A pocket lined with hydrocarbon poses a chemical problem: a binder must fill it closely without stranding polar groups away from water. The target here, a lipocalin-like protein from Arcicella, presents such a site, formed by strands, loops and short helices and interspersed with charged and hydroxyl-bearing side chains. Nothing here rests on binding measurements; every structure and effect is predicted.

The target sequence is: MLSLLVVANLQTLHLPSIVGKWKASTVKGSATVLGQTQSISEAIDATFEFKADNTFTTTGTINALDTDVVNNTSVSGKYTFTGSEVTMTYTDPSTKKETVETYKITISGSTMTWNLNLDAYKKLAANDPNSALILAFISALDLNITLQKQ

The starting design, a 93-residue minibinder, is: MTEDLINFIPMLRTIIVILFKLIEKLGKKPIPKKPLKKLVKAVKKSKQLSEYGQKMLAKRFSDYIDKEEFEKADKETRNKMIIEGIEKYIEEN

The two are predicted to dock like this:
Amino acid sequence: MLSLLVVANLQTLHLPSIVGKWKASTVKGSATVLGQTQSISEAIDATFEFKADNTFTTTGTINALDTDVVNNTSVSGKYTFTGSEVTMTYTDPSTKKETVETYKITISGSTMTWNLNLDAYKKLAANDPNSALILAFISALDLNITLQKQ
Amino acid sequence: MTEDLINFIPMLRTIIVILFKLIEKLGKKPIPKKPLKKLVKAVKKSKQLSEYGQKMLAKRFSDYIDKEEFEKADKETRNKMIIEGIEKYIEEN
């Protein structure tokens, strides 16, 4: 019978840990909007903390956009992590509905990258009318969010 | 109700705002009809378009939506104006 100590050590050696505090600073990638492929490179200010108890907290603002939406909204919830995908579940503070976000991720040292493609975005759109509105305008999406461990 | 966007932001909402801004920068380029028909169906079923989403659509389809009447209108009337404006765009393009 394989011992629990051996299993725990193998998991530590092979799986990067998402646990910790991470600062997200950029969203880069592309979208095909109205039939034209456009580059995306946006500065953002968001912090994610993933705890060992499978809870997370995130805060952030968007200072690079002309919307003037400047707030330090803090959202807490639960997450699961497969080693290559993170799924965050939280209650949307404005709609009071459960919201689920799933991202493919890569962790290399102190850098984590989240990817959102069009198929993943469509799942989000099923739960939010503003997300669905955007699908009238985009036909391809590949976003990468870069986060640094704090 | 009018503060939907203020309580908007975790990461999904941040991504939505980035995409809205990109759409606004592209102006009035032609839009494929199939996704517009899906949008019309969604607006007819839901009544939950945010004020920001309504304003973005009114700006994009301004050739078919009177800006002054849109700004005076209540949320349900704005949705009707948006639906009619998009349907006319589909017919003419």

The binder lays its first helix into the site, with Met11, Ile15 and Leu19 against nonpolar target residues. Each mutant is made from the running best and compared with it.

The pair I31V and G53Y, applied to this binder, yields a predicted affinity equivalent to the starting design's. Shortening loop residue 31 keeps the target's Leu34 in reach but gives up Phe137. Tyr53, in the third helix, packs against the target's Asn130 and Leu133 and hydrogen-bonds to the Asn130 backbone, while the binder's Ser50 loses its bond to that residue. Gains and losses may cancel.

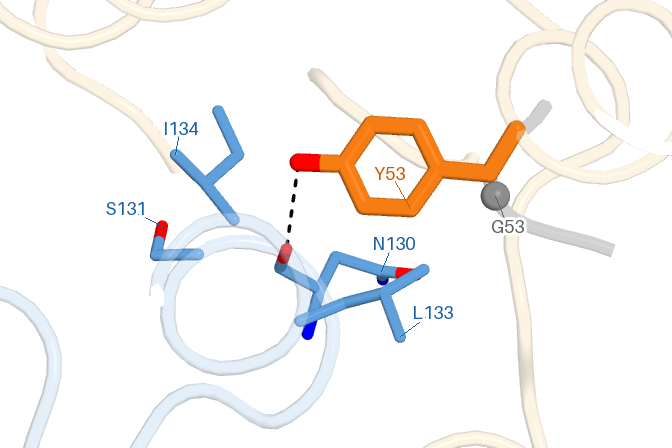
G53Y beside the target's Asn130 and Leu133, with the old side chain gray, the new one orange and target residues blue. Here and below, any dashes link polar atoms that lie close in one sampled model; the text follows the consensus of the predictions, so the two can differ.

I'd call L49Y neutral for predicted binding. Leucine and tyrosine at this loop position both rest on the target's Leu133, so the ring and hydroxyl find no new partner.

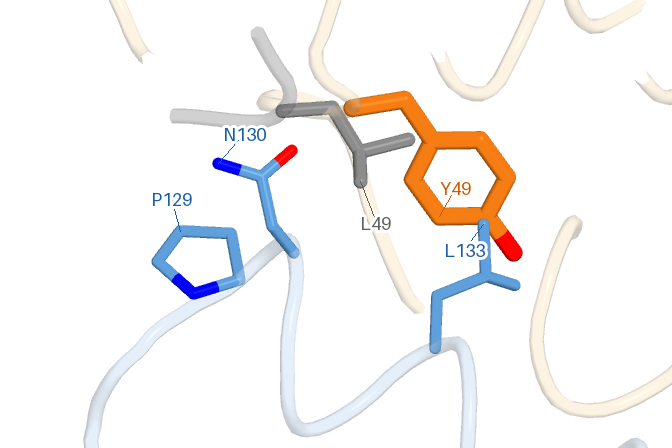
L49Y with the target's Pro129, Asn130 and Leu133.

Provided I15F and L19M are present, the binder's hold is expected to loosen greatly. In the first helix, Ile15 meets the target's Tyr103 and Leu116, and Leu19 meets Ile134 and Leu141. The mutant has no reliable pose. Both replacements stay hydrophobic, suggesting a problem of shape, though neither can be singled out.

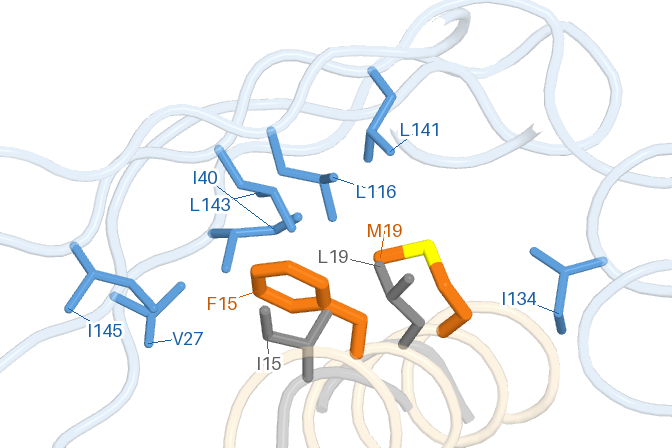
I15F and L19M among the target's Leu116, Ile134, Leu141 and Leu143.

Relative to the running best, I31F with Q48M seems to disfavor complex formation in the model. Ile31 lies against the target's Leu34 and Phe137, whereas loop residue Gln48 only grazes Lys97 and Pro129. A ring at 31 might crowd its neighbors, but the mutant's placement is too uncertain to tell.

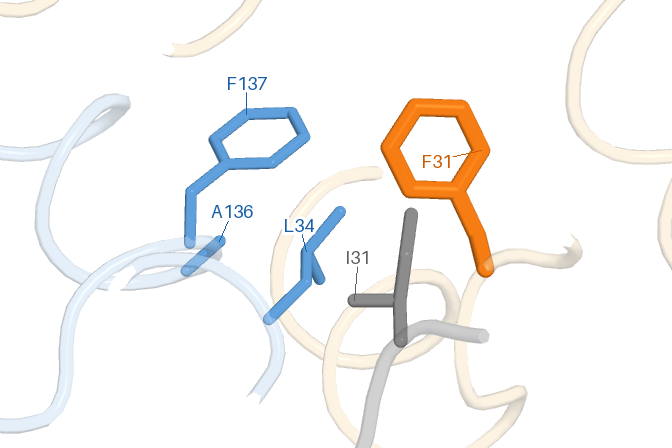
I31F near the target's Leu34, Ala136 and Phe137.

Together, P10K and I16V yield a binder predicted to be looser. Pro10 begins the first helix against the target's Tyr90, and Ile16 touches Ser131 and Ile134. One replacement trades a rigid ring for a flexible cation, and the other removes a carbon. No dependable pose emerges to apportion the loss.

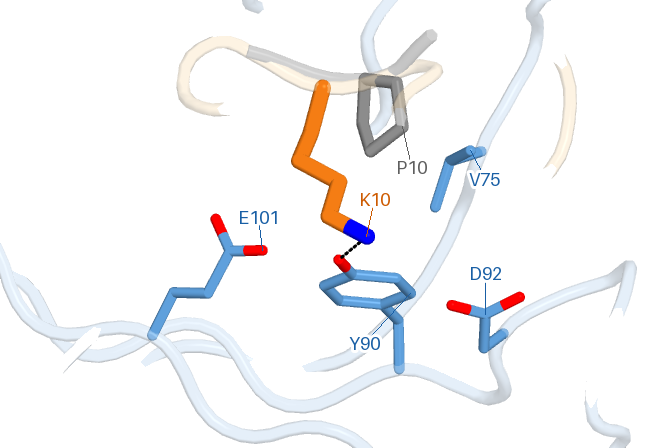
P10K with the target's Val75, Tyr90, Asp92 and Glu101.

I'd call D4S neutral for computed binding. Neither aspartate nor serine makes a lasting target contact from the binder's N-terminal loop, which is consistent with the charge mattering little.

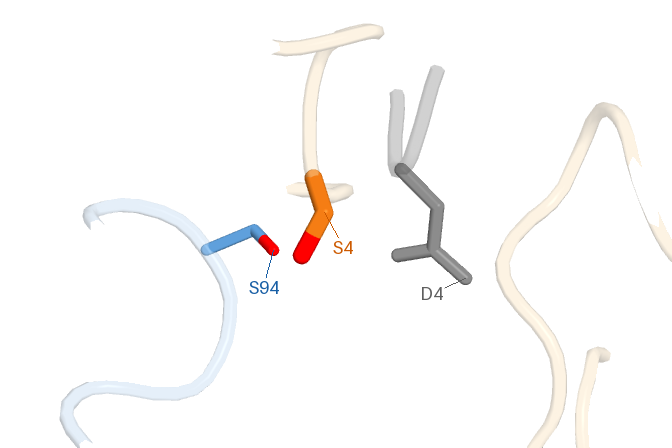
D4S near the target's Ser94.

With R13F present, the binder's modelled grip holds steady. Arg13, in the first helix, forms salt bridges with the target's Asp92 and Asp128; phenylalanine instead packs on Ile62. The binder's Phe8 gains contacts, and the Ile9 backbone bonds to the target's Glu101. These may compensate, and salt bridges often net little once the cost of shedding water is paid.

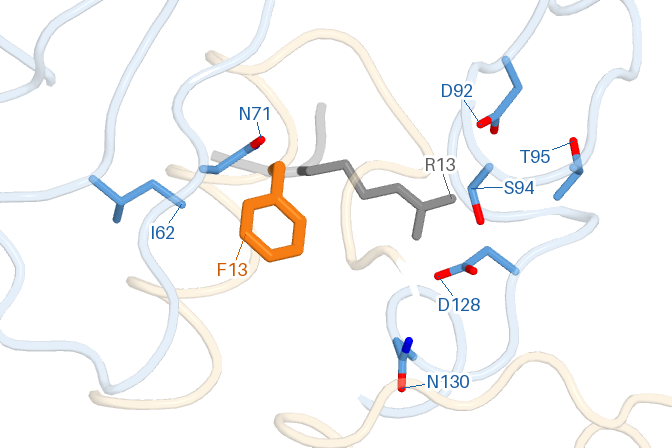
R13F with the target's Ile62, Asp92 and Asp128.

Relative to the running best, F8E with L26Q seems to favor the predicted complex strongly. Phe8, in the N-terminal loop, has no stable partner, whereas Glu8 packs against the target's Pro93 and hydrogen-bonds to Ser94, despite the like charge of nearby Asp92. Late in the first helix, Gln26 keeps leucine's contact with the target's Val33 and exchanges Gln38 for Leu34. Anchoring the loop is a plausible explanation, but the credit belongs to the pair. Both are carried forward in the new running best.

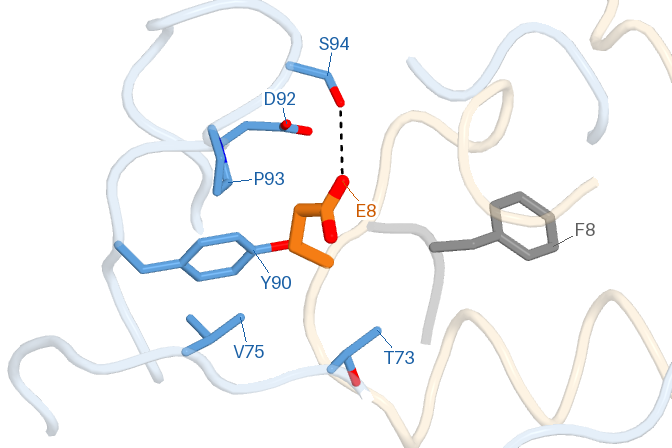
F8E near the target's Asp92, Pro93 and Ser94, with the old binder laid onto the new pose.

E24D, applied to this binder, yields a predicted equivalent of the running best. Glu24, in the first helix, merely brushes the target's Leu65, and the shorter aspartate has no consistent contact. There is apparently little to lose.

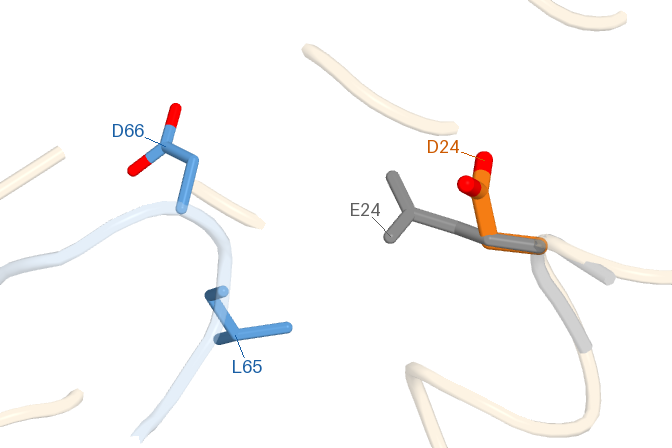
E24D beside the target's Leu65 and Asp66.

I'd call I16R with Q48W neutral for predicted affinity. Arginine's long hydrocarbon stem preserves packing on the target's Ile134 while its charged tip pairs with Asp128. Trp48, however, only skims Pro129, which glutamine packs against. A new salt bridge thus brings no net benefit in this combination.

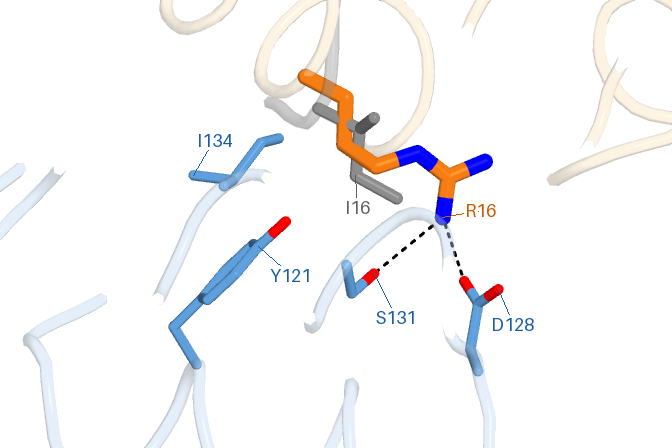
I16R with the target's Asp128, Ser131 and Ile134.

Provided V17L is present, the binder's hold is expected to stay the same. Leucine retains this helix position's contact with the target's Ile62 and extends to Leu65. Elsewhere the binder's Ile6 gains the target's Asn71 while Ile9 loses Phe48, so packing may simply be redistributed.

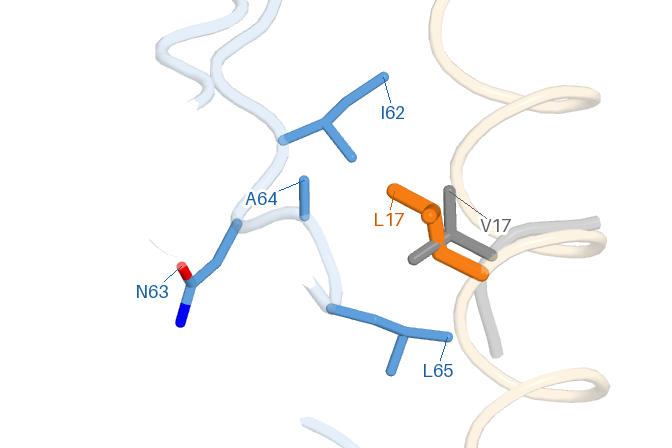
V17L with the target's Ile62, Ala64 and Leu65.

Relative to the running best, V17I with L39V seems to disfavor the computed complex. Ile17 touches the target's Ile62 just as valine does. In the second helix, Val39 abandons Leu133 and Ala136 on the target for Phe137. That lost packing could matter, but so could isoleucine's added bulk.

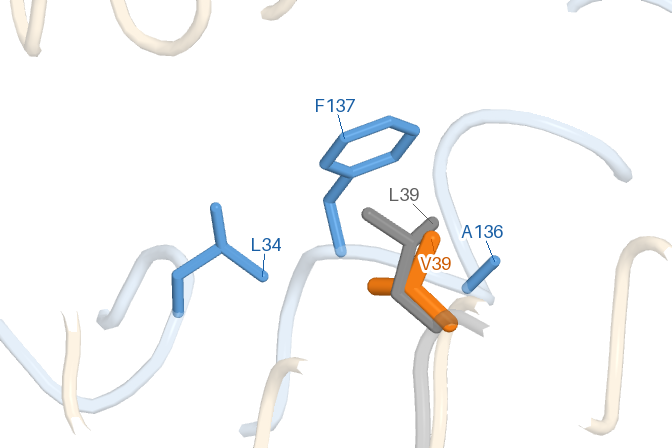
L39V near the target's Ala136 and Phe137, with the old binder laid onto the new pose.

T2V, applied to this binder, yields a tighter predicted complex. Thr2, near the N-terminus, scarcely reaches the target's Asn71, and valine, with a methyl in place of the hydroxyl, has no steady partner. The binder's Ile18 gains the target's Ile40, while other contacts lapse. The contacts do not explain the improvement. This mutant becomes the running best.

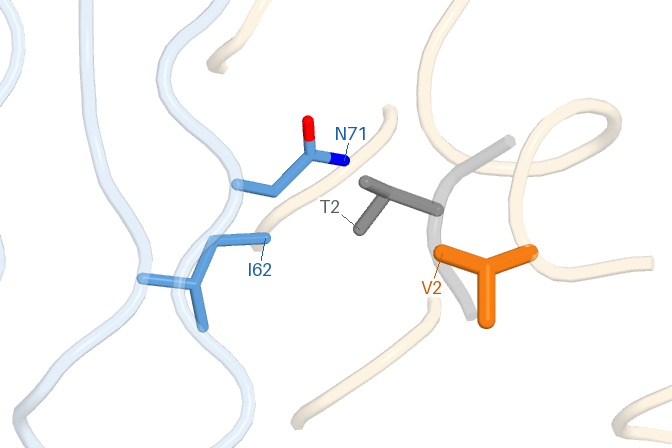
T2V near the target's Ile62 and Asn71.

I'd call L19I a heavy loser for predicted binding. Leu19 nestles among the target's Tyr121, Ile134, Ile138 and Leu141. Isoleucine loses Tyr121 and Leu141 and picks up Val33, and the binder's Phe20 and Ile23 also lose packing on the target's helix. Since these isomers differ only in branching, the pocket appears to select for shape, which also fits the earlier result with methionine.

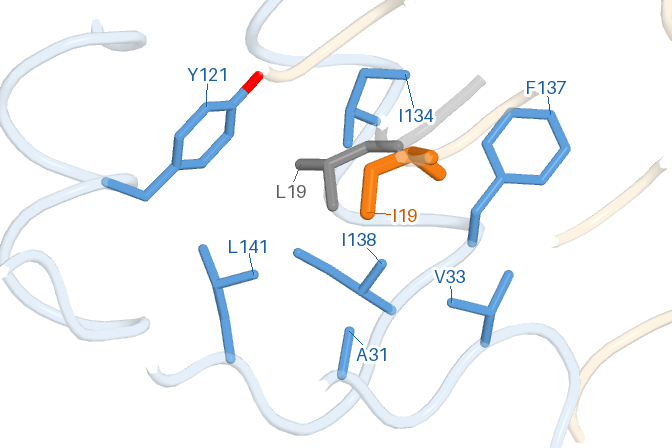
L19I among the target's Val33, Tyr121, Ile134, Ile138 and Leu141.

With V17I and Q26M present, the binder's hold is predicted to loosen. Ile17 meets the target's Ala64 instead of Ile62 and Leu65. Met26 keeps Val33 and Leu34 and adds Gln36, yet does not rescue the pair. Both mutants containing Ile17 fare worse, which casts suspicion on it, although it is never tested alone.

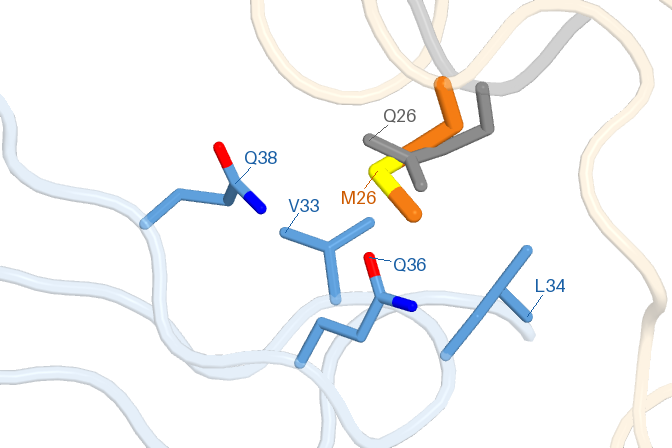
Q26M with the target's Val33, Leu34 and Gln36.

Relative to the running best, I9N with P35N seems to favor complex formation in the model. Just before the first helix, Ile9 packs on the target's Thr58, Val75 and Tyr90; Asn9 instead hydrogen-bonds to Glu101. In the second helix, Asn35 keeps proline's contact with the target's Ala136 and adds a bond to its backbone. The pose shifts, and the backbones of the binder's Asp4 and Leu5 bond to the target's Ser94. Either amide, or the repositioning, could be responsible. Both replacements pass into the running best.

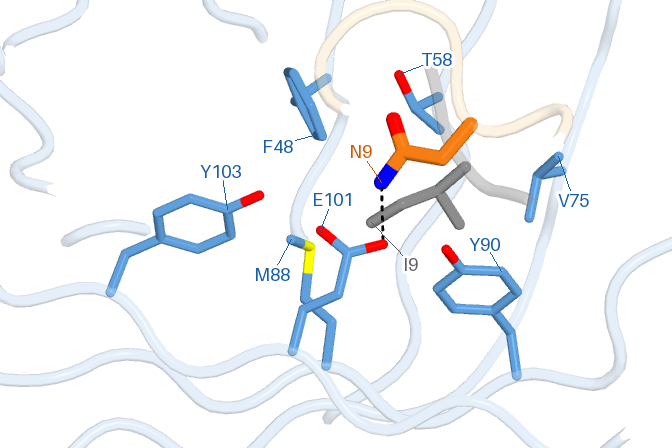
I9N with the target's Thr58, Val75, Tyr90 and Glu101.

L12K, applied to this binder, yields a looser predicted complex. Leu12, early in the first helix, packs against the target's Glu101 and Leu124. Lysine makes a salt bridge with Glu101 but loses Leu124, and the backbone bonds to Ser94 disappear. The ion pair probably cannot repay the lost packing and the cost of partly burying a charge.

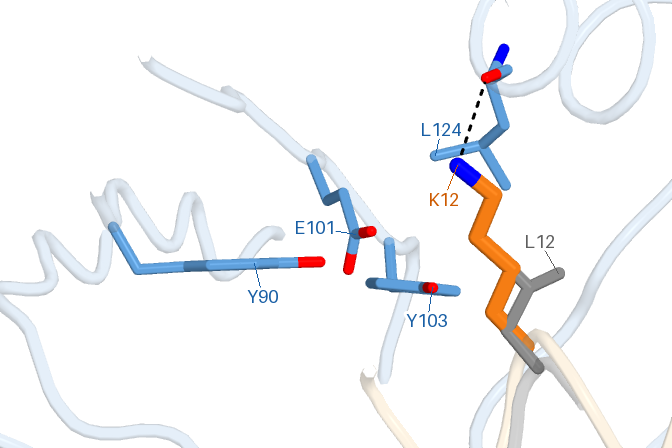
L12K with the target's Glu101, Tyr103 and Leu124.

The overall best design carries T2V, F8E, I9N, L26Q and P35N. It has a confidently modelled interface and is predicted to bind far better than the starting design.

Its sequence is: MVEDLINENPMLRTIIVILFKLIEKQGKKPIPKKNLKKLVKAVKKSKQLSEYGQKMLAKRFSDYIDKEEFEKADKETRNKMIIEGIEKYIEEN

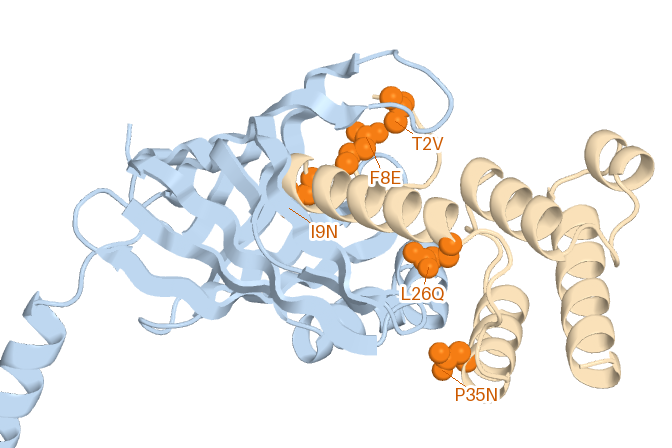
The final complex, with the target pale blue, the binder pale orange and the side chains that differ from the start as orange spheres.

The predictions favor a closely fitted hydrophobic first helix. Binder position 19 wants leucine, against the target's Ile134 and Leu141, and position 12 prefers leucine to lysine beside Leu124. Met11, untested, reaches the target's Phe48 and Trp114, and Ile15 meets Leu116 and Leu143. Valine or leucine serves at 17, while isoleucines at 23 and 31 cover the target's Phe137.

Around this core, the predictions favor polar side chains, each tested only in a pair: Glu8 by the target's Thr73 and Ser94, Asn9 at Glu101, Gln26 by Leu34 and Asn35 at the Ala136 backbone. Valine is preferred to threonine at 2 for unclear reasons, and binder positions 4, 13, 24 and 49 tolerate the changes tried. The things to avoid are reshaping the core side chains, even to an isomer at 19, and trading nonpolar packing at 12 for a salt bridge.